Scientist: The target is a NUDIX family hydrolase from Bacillota: MEKTVNKNYVYQGRIIKVRNDDALAENGNPCKREIVEHRGGAAILAVEEKKFVYLVRQYRYAYEKELLEIPAGKIEENENPYDTAIRELEEELGLKADKIEPFGEVYPTPGYCNEIIRLYLAEKFVRTHTHFDDDEYLESFKLTLDEAIKMIMDGTIKDSKTIVALLKYKEMQKG

The starting binder is a nanobody, numbered sequentially along its chain: QVQLQESGGGLVQAGGSLRLSCAASGNTFDIYGRGWYRQAPGKEREFVAAIGVFGRTLYADSVKGRFTISRDNAKNTVYLQMNSLKPEDTAVYYCASQVGDYWGQGTQVTVSS

Backbone model:
Amino acid sequence: MEKTVNKNYVYQGRIIKVRNDDALAENGNPCKREIVEHRGGAAILAVEEKKFVYLVRQYRYAYEKELLEIPAGKIEENENPYDTAIRELEEELGLKADKIEPFGEVYPTPGYCNEIIRLYLAEKFVRTHTHFDDDEYLESFKLTLDEAIKMIMDGTIKDSKTIVALLKYKEMQKG
Amino acid sequence: QVQLQESGGGLVQAGGSLRLSCAASGNTFDIYGRGWYRQAPGKEREFVAAIGVFGRTLYADSVKGRFTISRDNAKNTVYLQMNSLKPEDTAVYYCASQVGDYWGQGTQVTVSS
Repeated sequence: MEKTVNKNYVYQGRIIKVRNDDALAENGNPCKREIVEHRGGAAILAVEEKKFVYLVRQYRYAYEKELLEIPAGKIEENENPYDTAIRELEEELGLKADKIEPFGEVYPTPGYCNEIIRLYLAEKFVRTHTHFDDDEYLESFKLTLDEAIKMIMDGTIKDSKTIVALLKYKEMQKG
Repeated sequence: QVQLQESGGGLVQAGGSLRLSCAASGNTFDIYGRGWYRQAPGKEREFVAAIGVFGRTLYADSVKGRFTISRDNAKNTVYLQMNSLKPEDTAVYYCASQVGDYWGQGTQVTVSS
């Protein structure tokens, strides 16, 4: 087990904090560890009739591209991930679910970032009358699950949490 | 209450073209995003193409380059222009909203050899 000696913050922004820690490797030797801290998020797979899934078009500045993703958002202070997932489903898609199921966790970048994304599944929801002109509303597409899987296999869908959620759901339908 | 109605299906020879229409009886923003799905006998319904509420389009790989989805907001109608039709495109074509559970009744497309 490695031990932290000093946490040395080199950048503290609104979304991330970056550290270059003094640490001890398992053999006791001094080392440096570059760490990105991120509060993490919740993501939600909404499924209609066990066959149709909702993806949103999300611009990702770091890639300078729009990606197809399941709805997701950052967990706010003092918010549990379950409530984050329900809130994001309504804000991004205008869908209201009263109950959702935990659907696993993803560590998207364990080599240097402590982000955890908690996954949720919604199989029962209704369209709300929430305004589509809210800044948080995203353009959505209803795909068959099979087409979404084809898009994973041909590289059209590249977002890791989306790939995990879709493939996990597909595998569960086999049982 | 929103209702979707497909039209424009029919019999066409391979290599030919058809244009499907999806008219909506309601006028809410959430039905401006619509998609096309198709179901051949004995097969599961599959995705064909969609246009989102903000006008972005998405196509199944099997129809890219041959089919074009478009929207006329004044007529509250979404179109699917189908060119270079193949017998494999034979199916009932359904229109559906991209948010919520609004589906049309379907229109038959038959492509003969």

Where does it sit?

Colleague: Along the target strand carrying Phe141 and Lys142, with CDR2 against target Glu139 and CDR1 near target Arg127 and Phe132. Nothing here has been made or assayed, so all structures and outcomes are predictions.

Scientist: What does p.Ser97Pro do in CDR3?

Colleague: Predicted affinity rises, making this the baseline. Serine's backbone hydrogen-bonds to target Lys142, whereas proline only grazes it. Proline may compensate by stiffening the loop, and binder Val53 gains contact with target Phe132.

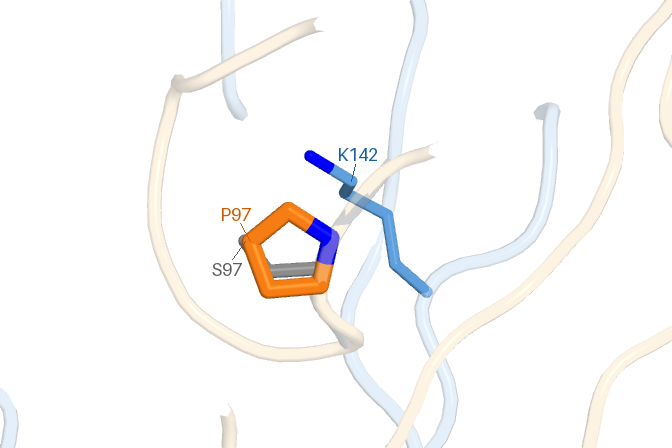
The p.Ser97Pro mutation beside target Lys142, with the old side chain gray, the new one orange and target residues blue. The close-ups each come from a single predicted structure, whose polar contacts are dashed; the description keeps to bonds found in a majority of the models.

Scientist: And p.Gly52Ser and p.Gly55Ser in CDR2, with p.Asp101Met and p.Tyr102Asn in CDR3?

Colleague: That variant underperforms badly in silico. Ser52 gains a hydrogen bond to target Glu139, but binder positions 53 and 55 lose their backbone bonds to it. Met101 adds contact with target Phe125, and position 102 stays unengaged. CDR2 may be distorted, though no mutation is isolated.

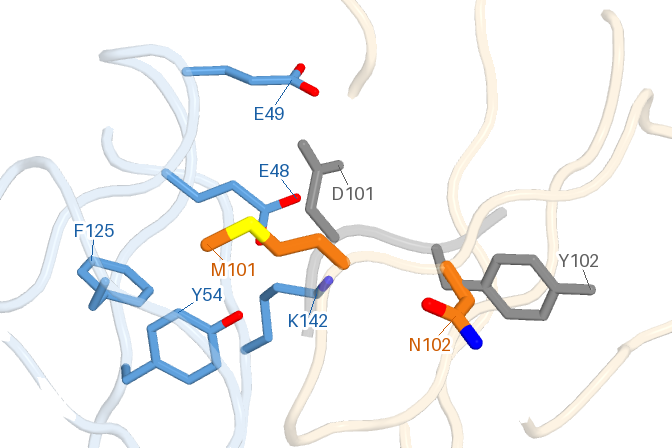
The p.Asp101Met and p.Tyr102Asn mutations near target Glu48, Glu49 and Phe125.

Scientist: What about p.Asp101Tyr alone?

Colleague: Predicted affinity falls sharply. Aspartate sits near target Glu48 and Glu49, so removing its charge looks attractive, but the variant cannot be placed reliably, and the contacts offer no explanation.

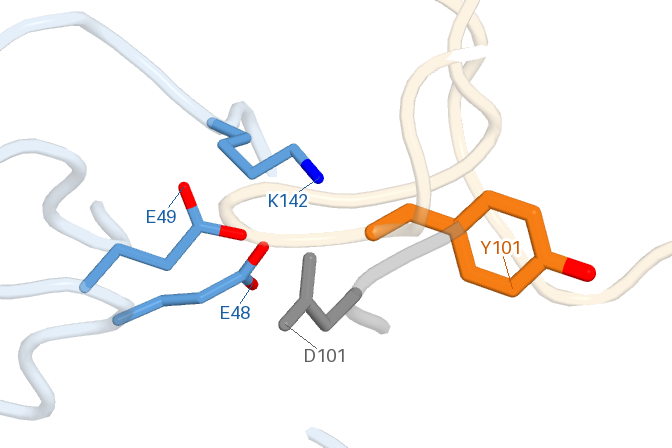
The p.Asp101Tyr mutation laid onto the baseline pose, near target Glu48 and Glu49.

Scientist: How does p.Ala50Tyr fare in CDR2?

Colleague: It is far inferior by the score, with no dependable binding arrangement. Alanine rests against target Phe141, probably leaving too little room for a ring.

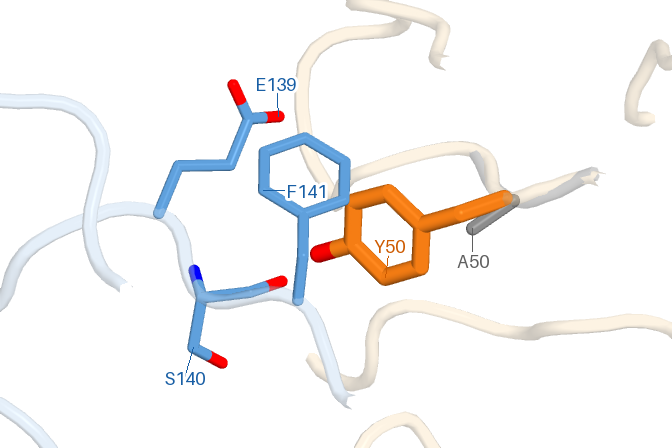
The p.Ala50Tyr mutation overlaid on the baseline pose, beside target Phe141.

Scientist: Suppose we combine p.Tyr32Trp in CDR1, p.Gly52Tyr, p.Arg56Gln and p.Tyr102Gln?

Colleague: Predicted affinity drops steeply, and the placement is uncertain. Binder positions 32 and 102 had no steady contacts, while Arg56 had a salt bridge to target Glu66. Gly52 lies beside target residues 139 to 141, where tyrosine could crowd the strand, but any of the four might contribute.

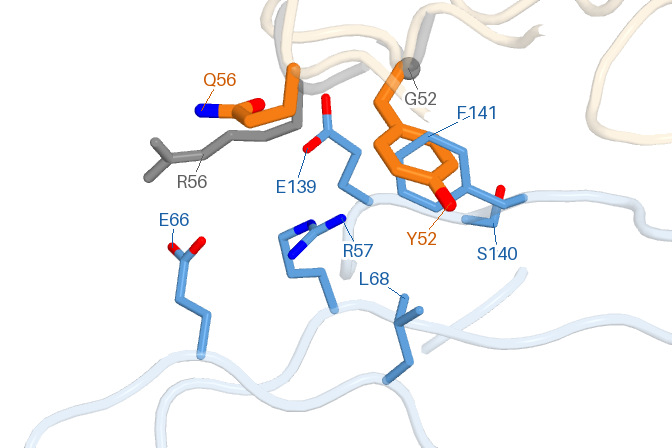
The p.Arg56Gln and p.Gly52Tyr mutations overlaid on the baseline pose, near target Arg57, Glu66 and Glu139.

Scientist: What happens with p.Arg56Thr in CDR2?

Colleague: It outperforms in silico and becomes the baseline. Arginine reached target Glu66 but also put a positive charge beside target Arg57. Threonine gives up the salt bridge, hydrogen-bonds to target Arg57 and Glu139, and nestles against target Phe141. Less repulsion and a closer fit plausibly explain the gain.

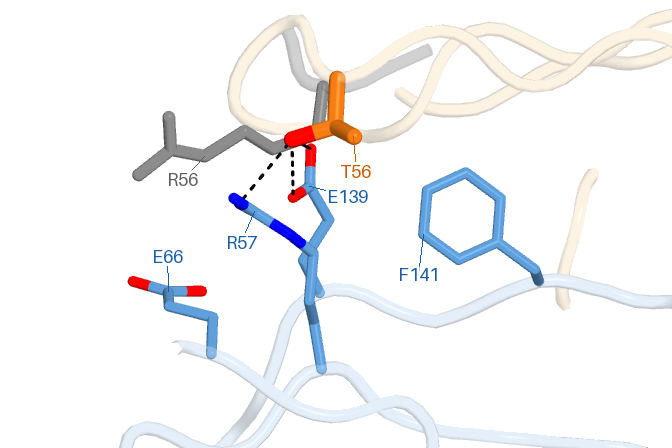
The p.Arg56Thr mutation among target Arg57, Glu66, Glu139 and Phe141.

Scientist: And p.Ile31Val in CDR1?

Colleague: Predicted affinity holds level, so the baseline stays. Neither side chain touches the target consistently. Neighboring Tyr32 picks up contacts with target Leu93 and Arg127, without evident benefit.

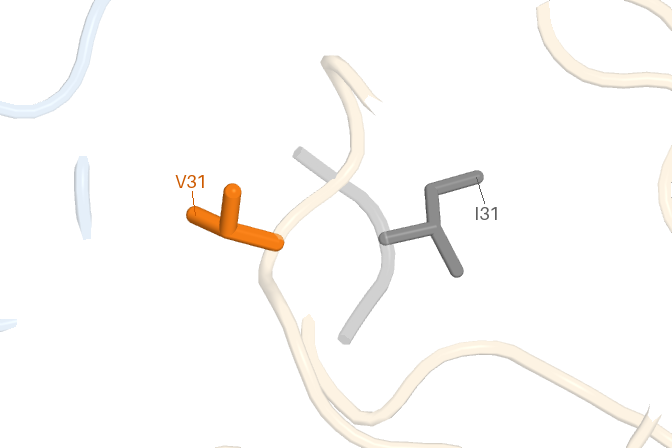
The p.Ile31Val mutation, with no target residue close enough to draw.

Scientist: What of p.Phe54Ser in CDR2, with p.Val99Thr, p.Gly100Pro and p.Asp101Ala in CDR3?

Colleague: The variant is much inferior by the score and has no trustworthy placement. Phe54 lay against target Glu139, Val99 against target Leu95 and Arg127, and Gly100's backbone bonded to target Tyr54 and Lys142. Proline lacks an amide hydrogen and restricts the backbone, making it one suspect among four.

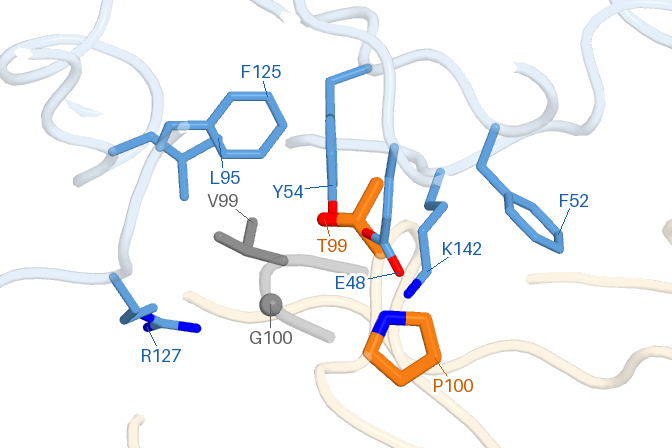
The p.Val99Thr and p.Gly100Pro mutations overlaid on the baseline pose, near target Tyr54, Leu95, Arg127 and Lys142.

Scientist: How about p.Phe29Leu, p.Ile31Val and p.Tyr32Arg in CDR1, plus p.Phe54Lys?

Colleague: Predicted affinity rises, and all four enter the baseline. The three CDR1 positions had no steady contacts. Now Leu29 meets target Arg127 and Thr130, Val31 brushes that arginine, and Arg32 hydrogen-bonds to the backbone of target Phe132. Binder Asp30 trades its salt bridge with target Arg127 for bonds to the backbone of target Thr130 and Phe132.

Lys54 keeps the contacts with target Glu139 and adds a bond to the backbone of target Asp134. Positive charge should suit this acidic loop, but the credit belongs to the group.

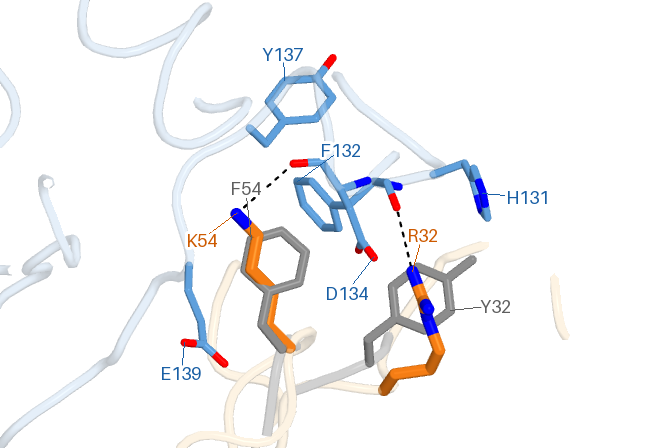
The p.Phe54Lys and p.Tyr32Arg mutations beside target Phe132, Asp134 and Glu139.

Scientist: What does p.Gly100Leu do?

Colleague: It underperforms in silico. Leucine reaches target Arg127 and keeps the backbone bond to target Lys142, but loses the one to target Tyr54. Binder Leu29 and Asp30 also let go of that arginine, so the added bulk may displace CDR1.

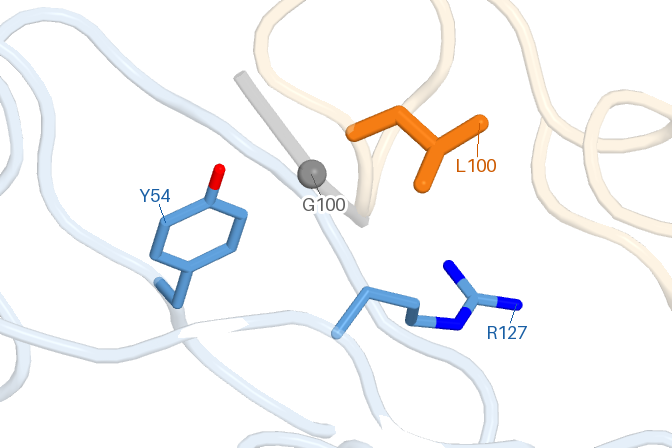
The p.Gly100Leu mutation near target Tyr54 and Arg127.

Scientist: And p.Thr28Tyr in CDR1, with p.Pro97Tyr, p.Gln98Glu and p.Val99Tyr in CDR3?

Colleague: Predicted affinity falls a long way, with no reliable arrangement. Thr28 and Pro97 hardly touched the target, but Gln98 bonded to the backbone of target Lys142, and Val99 fitted among target Leu95, Arg127 and Phe132. Glutamate loses the amide donor and tyrosines could overcrowd the site, though these effects cannot be separated.

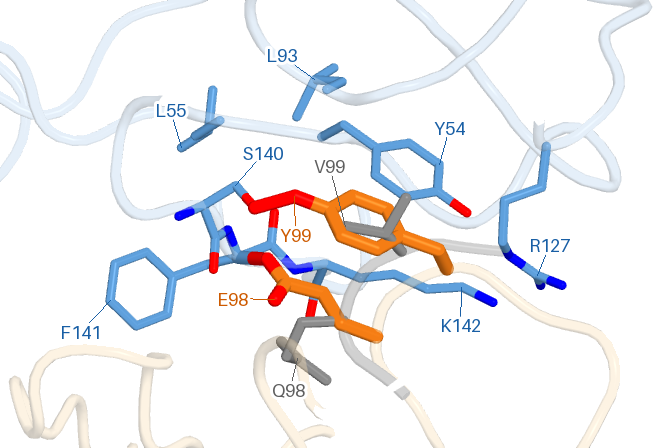
The p.Val99Tyr and p.Gln98Glu mutations near target Arg127, Phe141 and Lys142.

Scientist: What does p.Asp101Tyr do on this baseline?

Colleague: It ties by the score and is not kept. Tyrosine preserves contact with target Glu48 and removes the like-charge pairing, without net gain. The same mutation fared far worse earlier, so its effect seems to depend on the rest of the binder.

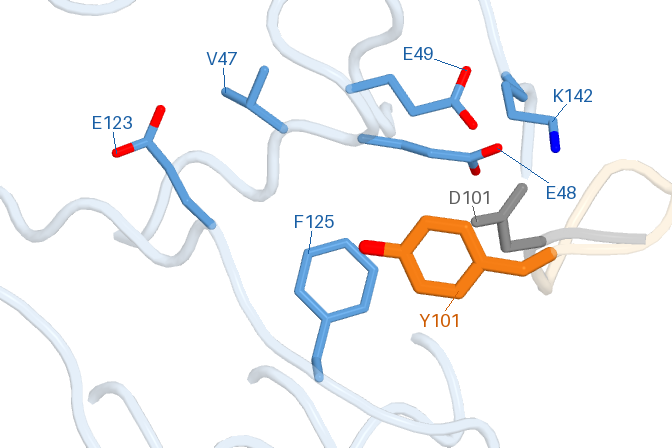
The p.Asp101Tyr mutation near target Glu48, Glu49 and Phe125.

Scientist: How does p.Thr56Ser compare?

Colleague: Predicted affinity falls. Serine hydrogen-bonds to target Arg57, but loses threonine's bonds to target Glu139 and its contact with target Phe141. The missing methyl group may help seat this residue.

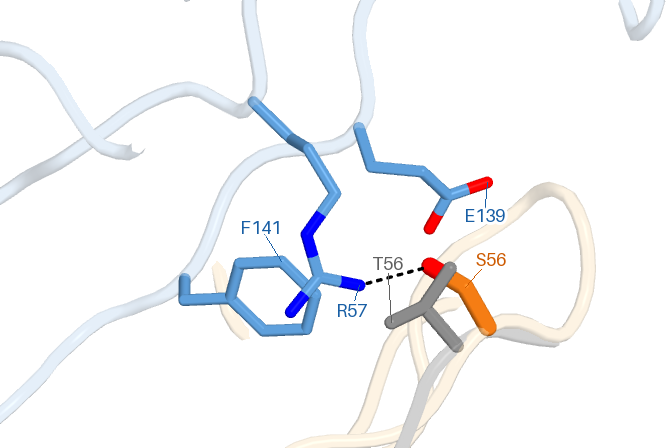
The p.Thr56Ser mutation beside target Arg57, Glu139 and Phe141.

Scientist: What if we revert with p.Leu29Phe, p.Lys54Phe, p.Thr56Arg and p.Pro97Ser?

Colleague: That is inferior by the score. Phe29 loses leucine's contacts with target Arg127 and Thr130, Phe54 lacks lysine's bond to target Asp134, and Arg56 again brings its charge beside target Arg57. Ser97, like proline, only skims target Lys142. Binder Asp30 also loses its bonds to the target backbone, so retaining Val31 and Arg32 is apparently not enough to hold that arrangement.

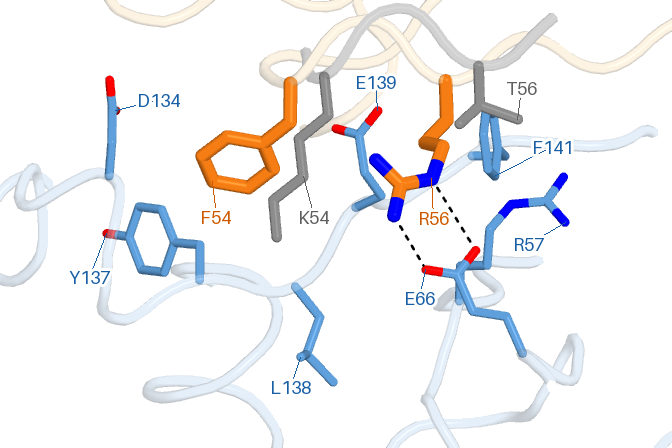
The p.Thr56Arg and p.Lys54Phe mutations near target Arg57, Glu66, Asp134 and Glu139.

Scientist: And p.Asp30Asn, p.Arg32Phe, p.Val53Lys and p.Thr56Ser together?

Colleague: The combination underperforms in silico. Binder positions 29, 30 and 32 all disengage from the target loop. Lys53 gains bonds to the backbone of target Asp134 and Tyr137, but Lys54 loses its bond to that aspartate. Ser56 again misses target Phe141 and was unfavorable alone, so CDR1 need not bear all the blame.

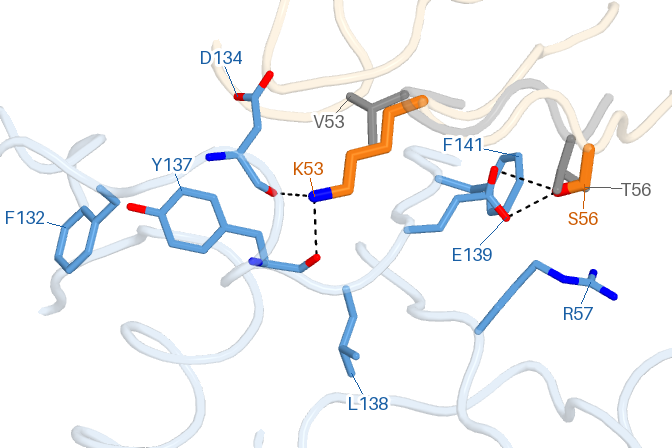
The p.Thr56Ser and p.Val53Lys mutations near target Asp134, Tyr137, Glu139 and Phe141.

Scientist: What about p.Thr56Val?

Colleague: Predicted affinity is essentially unchanged, and threonine stays. Valine has no hydroxyl, yet keeps the contacts with target Arg57 and Phe141 and the backbone bond to target Glu139. Taken with serine's result, this suggests that the branched shape matters more than the hydroxyl.

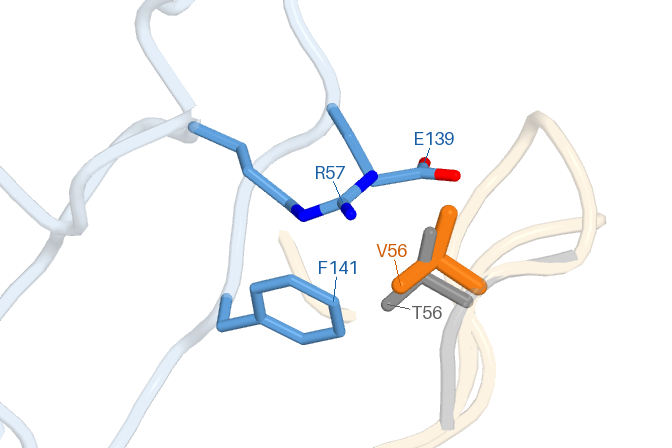
The p.Thr56Val mutation beside target Arg57, Glu139 and Phe141.

Scientist: Which design is best overall?

Colleague: The one carrying p.Phe29Leu, p.Ile31Val, p.Tyr32Arg, p.Phe54Lys, p.Arg56Thr and p.Ser97Pro. It far outperforms the start in silico, with a confidently modelled interface: QVQLQESGGGLVQAGGSLRLSCAASGNTLDVRGRGWYRQAPGKEREFVAAIGVKGTTLYADSVKGRFTISRDNAKNTVYLQMNSLKPEDTAVYYCAPQVGDYWGQGTQVTVSS

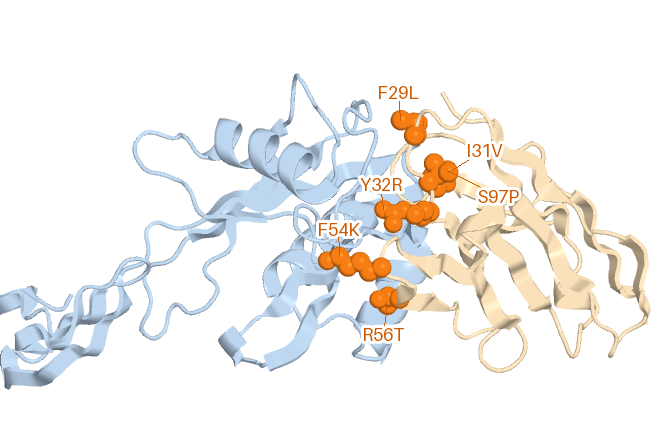
The final complex, with the target pale blue, the binder pale orange and side chains that differ from the start as orange spheres.

Scientist: So what does this target want from a binder?

Colleague: The predictions favor a close fit along target Glu139 to Lys142, with backbone bonds from binder positions 54 to 56 and Gly100, supported by Gln98 and Val99. They favor a small branched side chain at binder position 56, against target Phe141, and proline at 97. Binder Leu29, Asp30, Arg32 and Lys54 work as a set along the target loop from Arg127 to Asp134. Framework Tyr37 and Trp103 cover target Phe52 and Phe47 covers target Leu143, though these go unvaried.

The predictions argue against bulk at binder positions 50 and 100, arginine or serine at 56, and probably replacing the CDR2 glycines. Removing the charge at binder position 101 brings no predicted gain, despite its acidic neighbors.